# Reading a nanobody's interface with a Pseudomonas histidine kinase

The surface this nanobody covers, on a histidine kinase from Pseudomonas, consists of a helix, a neighbouring strand and the loops around them. The structures and effects described here are all computed, and none comes from a measurement.

Target sequence: MHQPYVLIHQARPSHQILLHQALNAQGMFHVRISETSADLDACLNADHRPDLLILDHAMPTRAGLALLEQQHRTRALLFVGQATPERRNLAQEARNRGLWVLAELPWPLSMPSLQRALQALQVRPWRRIQTVTSAPHAH

Starting nanobody: QVQLQESGGGLVQPGGSLRLSCAASGSNINFLVMGWYRQAPGKQRELVAAINSSGSTGYADSVKGRFTISRDNAKNTVYLQMNSLKPEDTAVYYCTALPRTTFSNYWGQGTQVTVSS

The two are predicted to dock like this:
Amino acid sequence: MHQPYVLIHQARPSHQILLHQALNAQGMFHVRISETSADLDACLNADHRPDLLILDHAMPTRAGLALLEQQHRTRALLFVGQATPERRNLAQEARNRGLWVLAELPWPLSMPSLQRALQALQVRPWRRIQTVTSAPHAH
Amino acid sequence: QVQLQESGGGLVQPGGSLRLSCAASGSNINFLVMGWYRQAPGKQRELVAAINSSGSTGYADSVKGRFTISRDNAKNTVYLQMNSLKPEDTAVYYCTALPRTTFSNYWGQGTQVTVSS
């Protein structure tokens, strides 16, 4: 069984810790944190690309749109935080570009809502290399 | 492997101050997201303060303006300065560390803070 690779891109350290712990509670342990745009770019251009990119829904619009223009390197997106009414909704912009948005989740983070969003993210079955049993993510 | 050692807890009167320390070994704290949790008897653990690699900080509303998280890179240590302490701050305080690429969270053993006359 392959663990999904999750990249958290959040500026606030409390959000970084809370998201990481929530992912671990859902059985996702291959987790990396990106704090700067340069670190994000390095992670997205590496040979092993994330299966899920978690973005701050409140990130600056220009940075978010630039990211979406380059975003063919990740299977899925998850937006966490509040979109402001005065900004473009980055999650809608991602959808308009055909990107897979699992959900838009507010703070404080609901574990049931996170679990439902993550259930949509399928680890590719190991039909030929197998193994590994199972099974959707478990701890 | 990261190891965390907390110190600085104790008994203090309301309105007093304490400074908690969390000394890290096995990794440079510059590459870690560090946080302080607390757990009072009968309550859920709550994140009270955090600091990341870029130096950004965050606090729970219940401690804003009274607690300050900081780090000393030369000593590889994170601090929680707790001022204007109240009885409701009584708890075991735990340090946690989160590497950038990680398959585990690291936790200290906890240090007791008791605020009481």
């Amino acid at each position: 069984m392959h663990q999904p690779y999750v990249l958290i891109h959040q500026a606030r350290p409390s959000h970084q810790i809370l998201l990481h712990q929530a992912l671990n509670a859902q059985g996702m342990f291959h987790v990396r944190i990106s704090e700067t745009s340069a670190d994000l770019d390095a992670c997205l251009n590496a040979d092993h690309r994330p299966d899920l990119l978690i973005l701050d829904h409140a990130m600056p619009t220009r940075a978010g749109l630039a990211l979406l223009e380059q975003q063919h390197r990740t299977r899925a997106l998850l937006f966490v935080g509040q979109a402001t009414p005065e900004r473009r909704n980055l999650a809608q912009e991602a959808r308009n570009r055909g990107l897979w948005v699992l959900a838009e989740l507010p703070w404080p983070l609901s574990m049931p809502s996170l679990q439902r969003a993550l259930q949509a993210l399928q680890v590719r079955p190991w039909r030929r290399i197998q193994t590994v049993t199972s099974a959707p993510h478990a701890h | 492997q990261v190891q965390l050692q907390e110190s600085g807890g104790g008994l203090v009167q309301p309105g007093g101050s304490l400074r908690l320390s969390c000394a890290a070994s096995g990794s440079n704290i510059n590459f870690l997201v560090m946080g302080w949790y607390r757990q009072a008897p009968g309550k859920q653990r709550e994140l009270v303060a955090a600091i990341n690699s870029s130096g950004s900080t965050g606090y729970a509303d219940s401690v804003k303006g009274r607690f300050t998280i900081s780090r000393d890179n030369a000593k590889n240590t994170v601090y929680l300065q707790m001022n204007s302490l109240k009885p409701e701050d009584t708890a075991v305080y735990y340090c946690t560390a989160l590497p950038r690429t990680t398959f585990s969270n690291y936790w200290g053993q906890g240090t007791q803070v008791t605020v009481s006359s």

Residues are numbered sequentially along each chain, without an antibody numbering scheme. Each round mutates the best binder so far, called the reference.

## The edges of the site

In round one, binder Ser53 in CDR2 hydrogen-bonds to target Glu35 through both side chain and backbone. What is the verdict on Ser53 to Tyr?

Result: Unfavourable, with much weaker predicted binding. Tyr53 only rests against Glu35, and binder Ser54 loses its backbone bond to it too, although Asn52 gains a bond. The bulky ring probably disturbs the loop's fit.

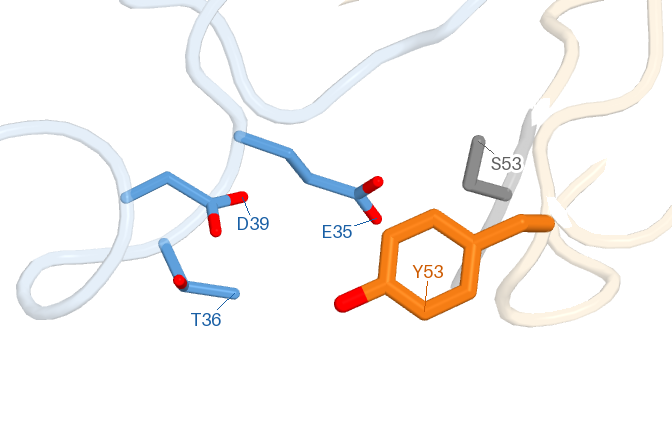
Ser53 to Tyr beside target Glu35, Thr36 and Asp39, with the old side chain gray, the new one orange and target residues blue. Only one of the repeated predictions is pictured each time, with dashes for its possible hydrogen bonds; a bond that most other predictions lack is treated as absent in the text.

Binder Phe103 in CDR3 lies against target Phe29 and His30. What effect should we expect from Phe103 to His?

Result: Essentially none on predicted binding, so the reference stays. His103 merely grazes target His20 and Asn24, while binder Ser54 gains a hydrogen bond to Glu35. The phenyl ring's contacts appear dispensable.

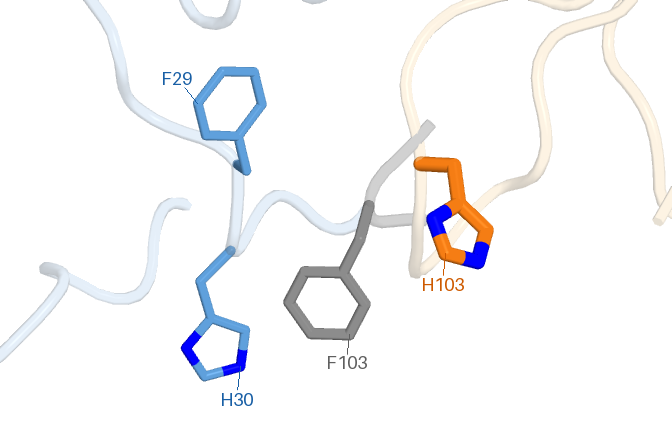
Phe103 to His near target Phe29 and His30.

Binder Met34 in CDR1 brushes target Ile17, while Thr57 and Gly58 in CDR2 brush target Pro13. Is binding enhanced by combining Met34 to Val, Thr57 to Tyr and Gly58 to Val?

Result: No, predicted binding is diminished. Val58 settles against target Pro13 and Ser14, but the binder's framework Leu47 loses Ile17 and Leu18. That lost hydrophobic contact may be the cost, though we cannot blame any one mutation.

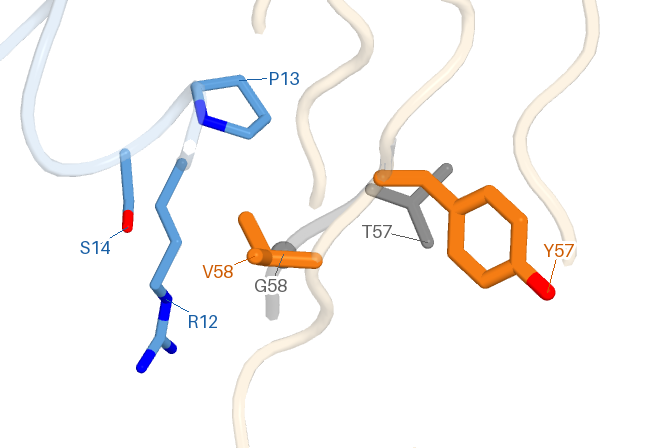
Gly58 to Val and Thr57 to Tyr near target Arg12, Pro13 and Ser14.

## The helix face and its flanks

Binder Ala50 sits against target Pro13, which Thr57 skims, and Thr102 skims target His20 and Val31. Do Ala50 to Leu, Thr57 to Val and Thr102 to Ser together give better affinity?

Result: No, predicted affinity is far poorer, and no reliable binding arrangement emerges. Leucine may be too large for alanine's space, but this round cannot separate the mutations.

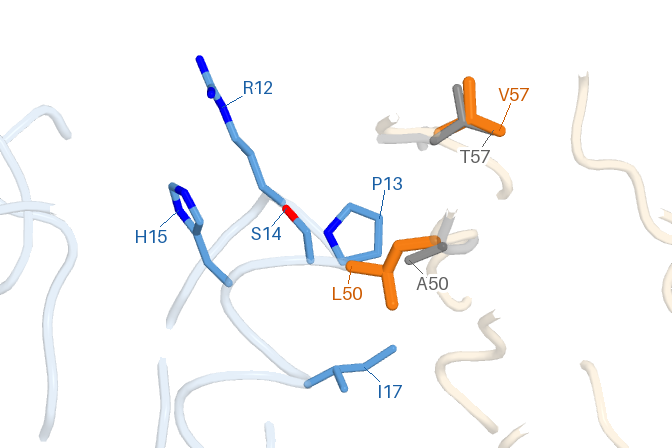
Ala50 to Leu and Thr57 to Val, overlaid on the reference pose near target Pro13, Ser14 and Ile17.

Binder Leu98 in CDR3 nestles among target Ile17, His20 and Ile33. Does Leu98 to Met make binding tighter or looser?

Result: Far looser, by prediction. Met98 touches the same residues, so the contacts do not explain the drop. Perhaps a flexible, unbranched chain fills this hollow less snugly.

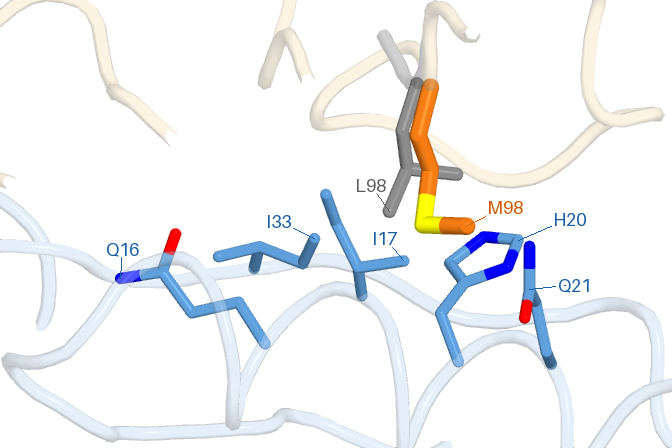
Leu98 to Met among target Ile17, His20 and Ile33.

Binder Phe103 still lies on target Phe29 and His30, and Asn105 makes only glancing contact with target His20, Gln21 and Asn24. Does pairing Phe103 to His with Asn105 to Leu reduce affinity?

Result: No, predicted affinity increases, and this becomes the reference. His103 keeps both neighbours and hydrogen-bonds to the Phe29 backbone, while Leu105 leans on Gln21. Since histidine alone changes little, leucine probably makes the difference, perhaps in partnership with it. Even a polar glutamine offers carbons for a leucine to cover.

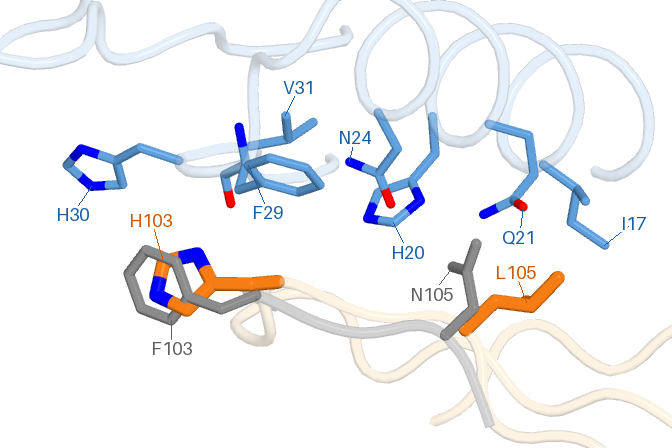
Phe103 to His and Asn105 to Leu near target His20, Gln21, Phe29 and His30.

In this reference, binder Ser53 hardly reaches target Glu35, Gly58 hardly reaches Pro13 and Ser14, and Leu98 contacts Ile17, His20 and Ile33. What is the verdict on Ser53 to Arg, Gly58 to Asn and Leu98 to Ile together?

Result: Favourable. Predicted binding improves, and all three carry forward. Arg53 forms salt bridges with target Glu35 and Asp39 and bonds to the Ile33 backbone, while binder Arg100 loses its links to Asp39 and Ile33. Asn58 hydrogen-bonds to target Ser14, and Ile98 keeps leucine's partners. The new polar pairings plausibly help, but the credit belongs to the set.

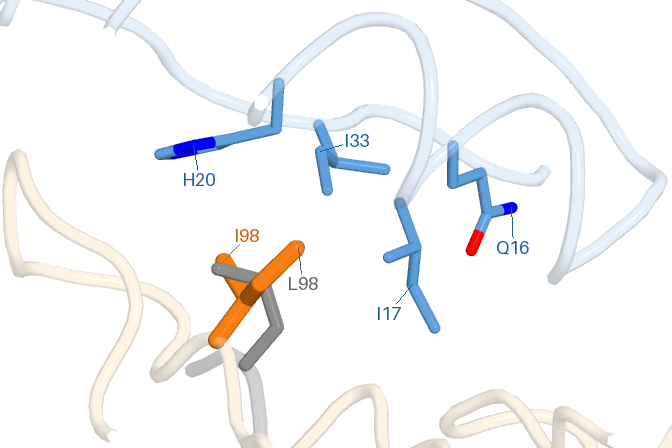
Leu98 to Ile among target Gln16, Ile17, His20 and Ile33.

## The rim and the acidic patch

Binder Thr57 is at the fringe of target Pro13, and Thr102 at the fringe of His20 and Val31. What should Thr57 to Ser with Thr102 to Asn do to binding?

Result: No effect is expected, and the reference stands. Both new side chains remain peripheral, which probably explains the tolerance, although binder His103 loses a backbone bond to target Asn24.

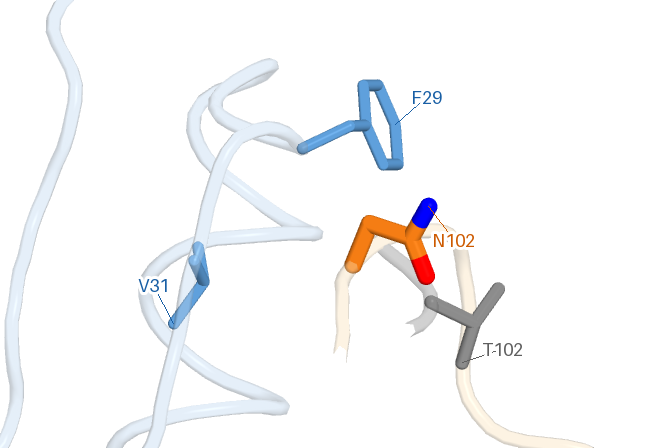
Thr102 to Asn near target Phe29 and Val31.

Binder Ser56 lightly touches target Ala11 and Pro13. Is binding enhanced by Ser56 to Asp?

Result: No, predicted binding is essentially unaltered, so serine stays. Asp56 sits closer against Pro13, but its charge finds no partner and seemingly adds little.

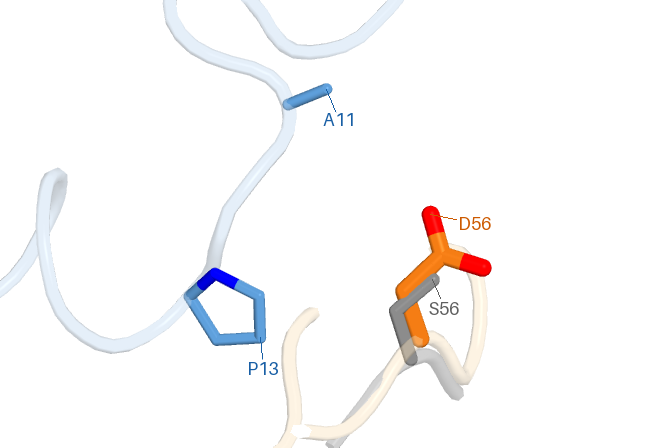
Ser56 to Asp beside target Ala11 and Pro13.

Binder Val33 in CDR1 rests on target Ile17. Does Val33 to Thr give better affinity?

Result: No, predicted affinity is poorer. Thr33 keeps Ile17, adds Pro13 and hydrogen-bonds to target Gln16. However, binder Arg53 loses its bond to the target's Ile33 backbone, and binder Arg100 approaches the like-charged target Arg32. Burying a hydroxyl beside hydrophobic residues may cost more than its bond repays.

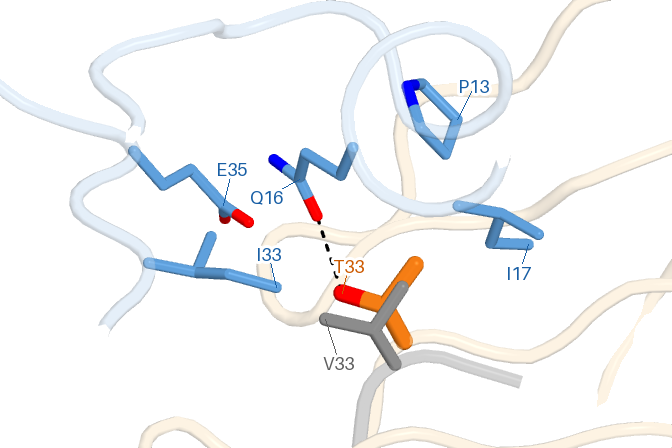
Binder Val33 to Thr near target Pro13, Gln16 and Ile17.

Binder Arg53 engages target Ile33, Glu35 and Asp39, Asn58 holds Pro13 and Ser14, and Ser104 grazes His20, Asn24 and Phe29. With Arg53 to Ile, Asn58 to Gly and Ser104 to Gly, is binding tighter or looser?

Result: Neither; it is predicted to bind about as well, and the reference remains. Ile53 retains only the backbone bond to Glu35, and Gly58 lets go of Ser14. Binder Arg100 regains its salt bridge to Asp39, which may compensate. Neither Arg53 nor Asn58 looks indispensable.

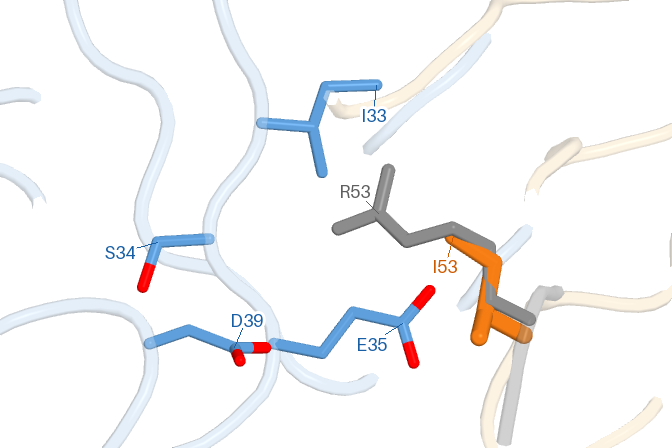
Arg53 to Ile near target Ile33, Glu35 and Asp39.

Binder Asn52 bonds to the backbone of target Ala11 and touches Pro13 and Glu35, while Arg53 and Asn58 hold the partners just described. Do Asn52 to Ile, Arg53 to His and Asn58 to Val reduce affinity?

Result: Yes, predicted affinity falls sharply, with no dependable pose. Because the previous round tolerates changes at 53 and 58, suspicion falls on losing polar Asn52, though histidine and valine could themselves fit badly.

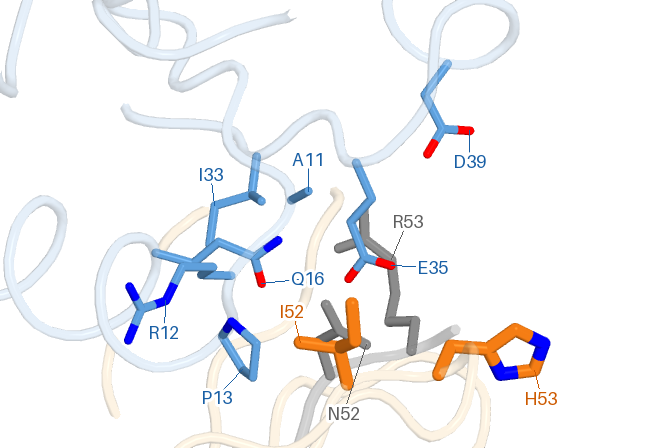
Asn52 to Ile and Arg53 to His, overlaid on the reference pose near target Ala11, Pro13, Glu35 and Asp39.

## CDR3 and the cover over the proline

Binder Pro99 in CDR3 has no consistent contact with the target. What is the verdict on Pro99 to Ser?

Result: Favourable, with stronger predicted binding, and this becomes the reference. Ser99 makes no consistent contact either. Elsewhere, binder Val33 reaches target Pro13, Ala50 reaches Ser14, and Asn52 trades its bond with Ala11 for one with Glu35. Removing proline's backbone constraint may let the loop, and with it the binder, settle differently.

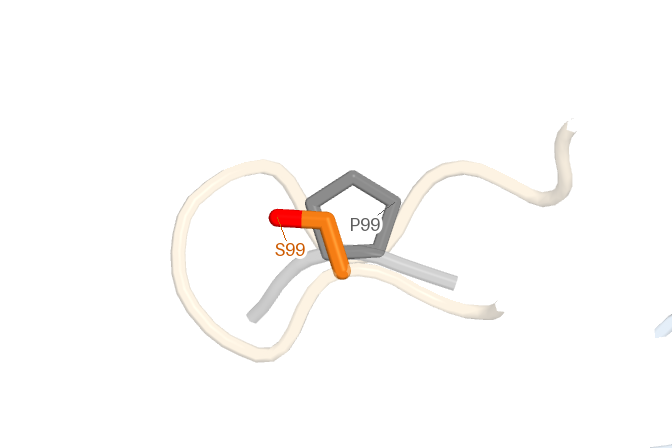
Pro99 to Ser, with no target residue near enough to be drawn.

Binder Ile98 now contacts target Gln16, Ile17, His20 and Ile33. What is the expected effect of Ile98 to Thr?

Result: It is expected to diminish binding greatly. Thr98 hydrogen-bonds to His20 and keeps Ile33, but loses Gln16 and Ile17. Threonine is branched like isoleucine, yet probably too small and polar for this hollow.

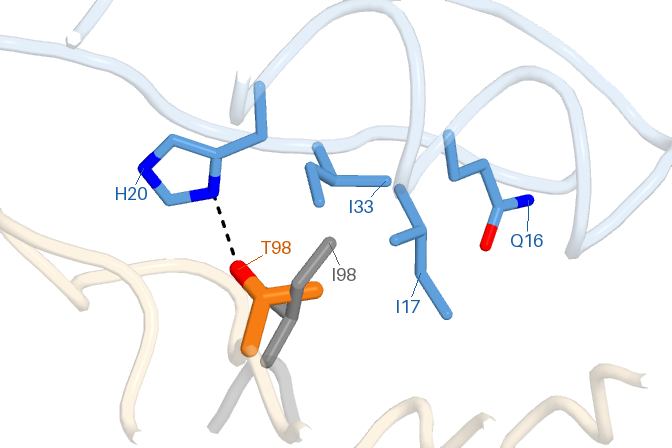
Ile98 to Thr among target Gln16, Ile17, His20 and Ile33.

Binder Ala50 lies against target Pro13 and Ser14, and His103 now hydrogen-bonds to target His20, Arg32 and the Ile33 backbone. Is binding enhanced by Ala50 to Gln with His103 to Leu?

Result: No, predicted binding is greatly diminished, and the placement becomes uncertain. Leucine cannot make histidine's side-chain hydrogen bonds, and glutamine may crowd Pro13. Either could be responsible.

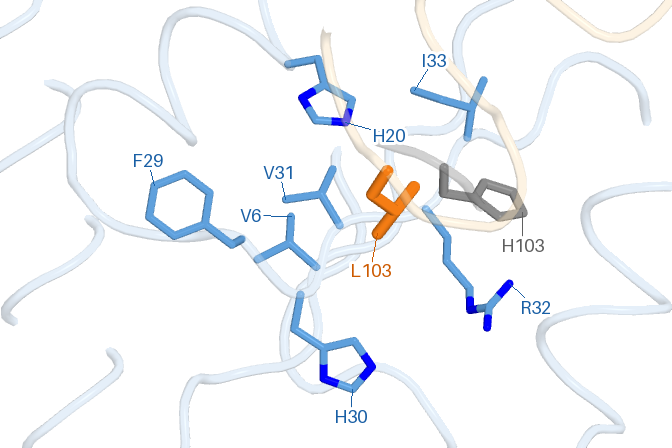
His103 to Leu, overlaid on the reference pose near target His20, Arg32 and Ile33.

Binder Ile51 and Ser56 both just brush target Pro13. Do Ile51 to Met and Ser56 to Asn give better affinity?

Result: No, predicted affinity is poorer. Asn56 lies on Pro13 and bonds to the target's Ala11 backbone, while Met51 stays marginal. In CDR3, Thr96 loses target Ile17, Ile98 loses Gln16, and His103 loses its bond to Ile33. Gains at the rim may come at the centre's expense, though neither mutation is tested alone.

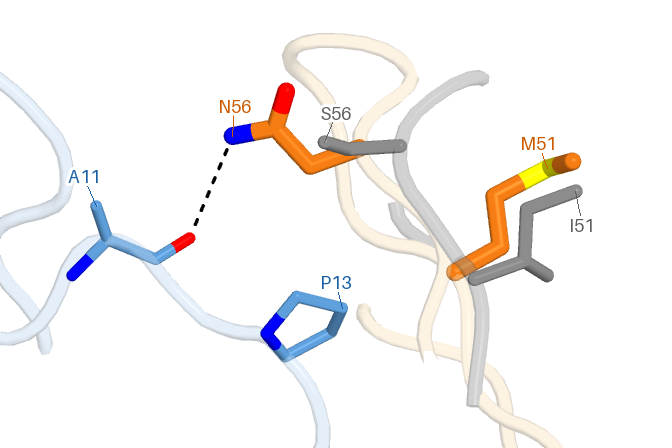
Ser56 to Asn and Ile51 to Met near target Ala11 and Pro13.

## What the target asks of a binder

The best design carries Ser53 to Arg, Gly58 to Asn, Leu98 to Ile, Pro99 to Ser, Phe103 to His and Asn105 to Leu. It is predicted to bind far better than the start, with a confidently modelled interface.

Final nanobody: QVQLQESGGGLVQPGGSLRLSCAASGSNINFLVMGWYRQAPGKQRELVAAINRSGSTNYADSVKGRFTISRDNAKNTVYLQMNSLKPEDTAVYYCTAISRTTHSLYWGQGTQVTVSS

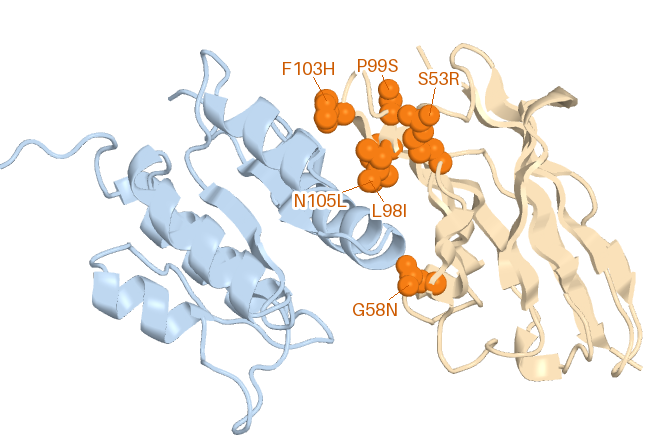
The whole final complex, with the target pale blue, the binder pale orange and side chains that differ from the start as orange spheres.

The predictions favour a hydrophobic centre around target Ile17, covered by binder Val33, Tyr37, Leu47, Thr96 and a branched, nonpolar residue at 98, either isoleucine or leucine. Along the same helix they favour Leu105 against target His20 and Gln21, and a small Ala50 over Pro13.

Around that centre, the modelled interface uses polar partners: binder Asn52 for target Glu35, Asn58 for Ser14, His103 for Arg32 and the Ile33 backbone, and an arginine, finally Arg100, for Glu35 and Asp39. Serine is preferred to proline at binder position 99, even without direct contact.

The predictions argue against threonine at binder positions 33 and 98, methionine at 98 and tyrosine at 53. Larger residues at 50 and a nonpolar one at 52 are also suspect, though they appear only alongside other mutations. Above all, they discourage adding a hydrogen bond at the expense of the hydrophobic fit against the helix.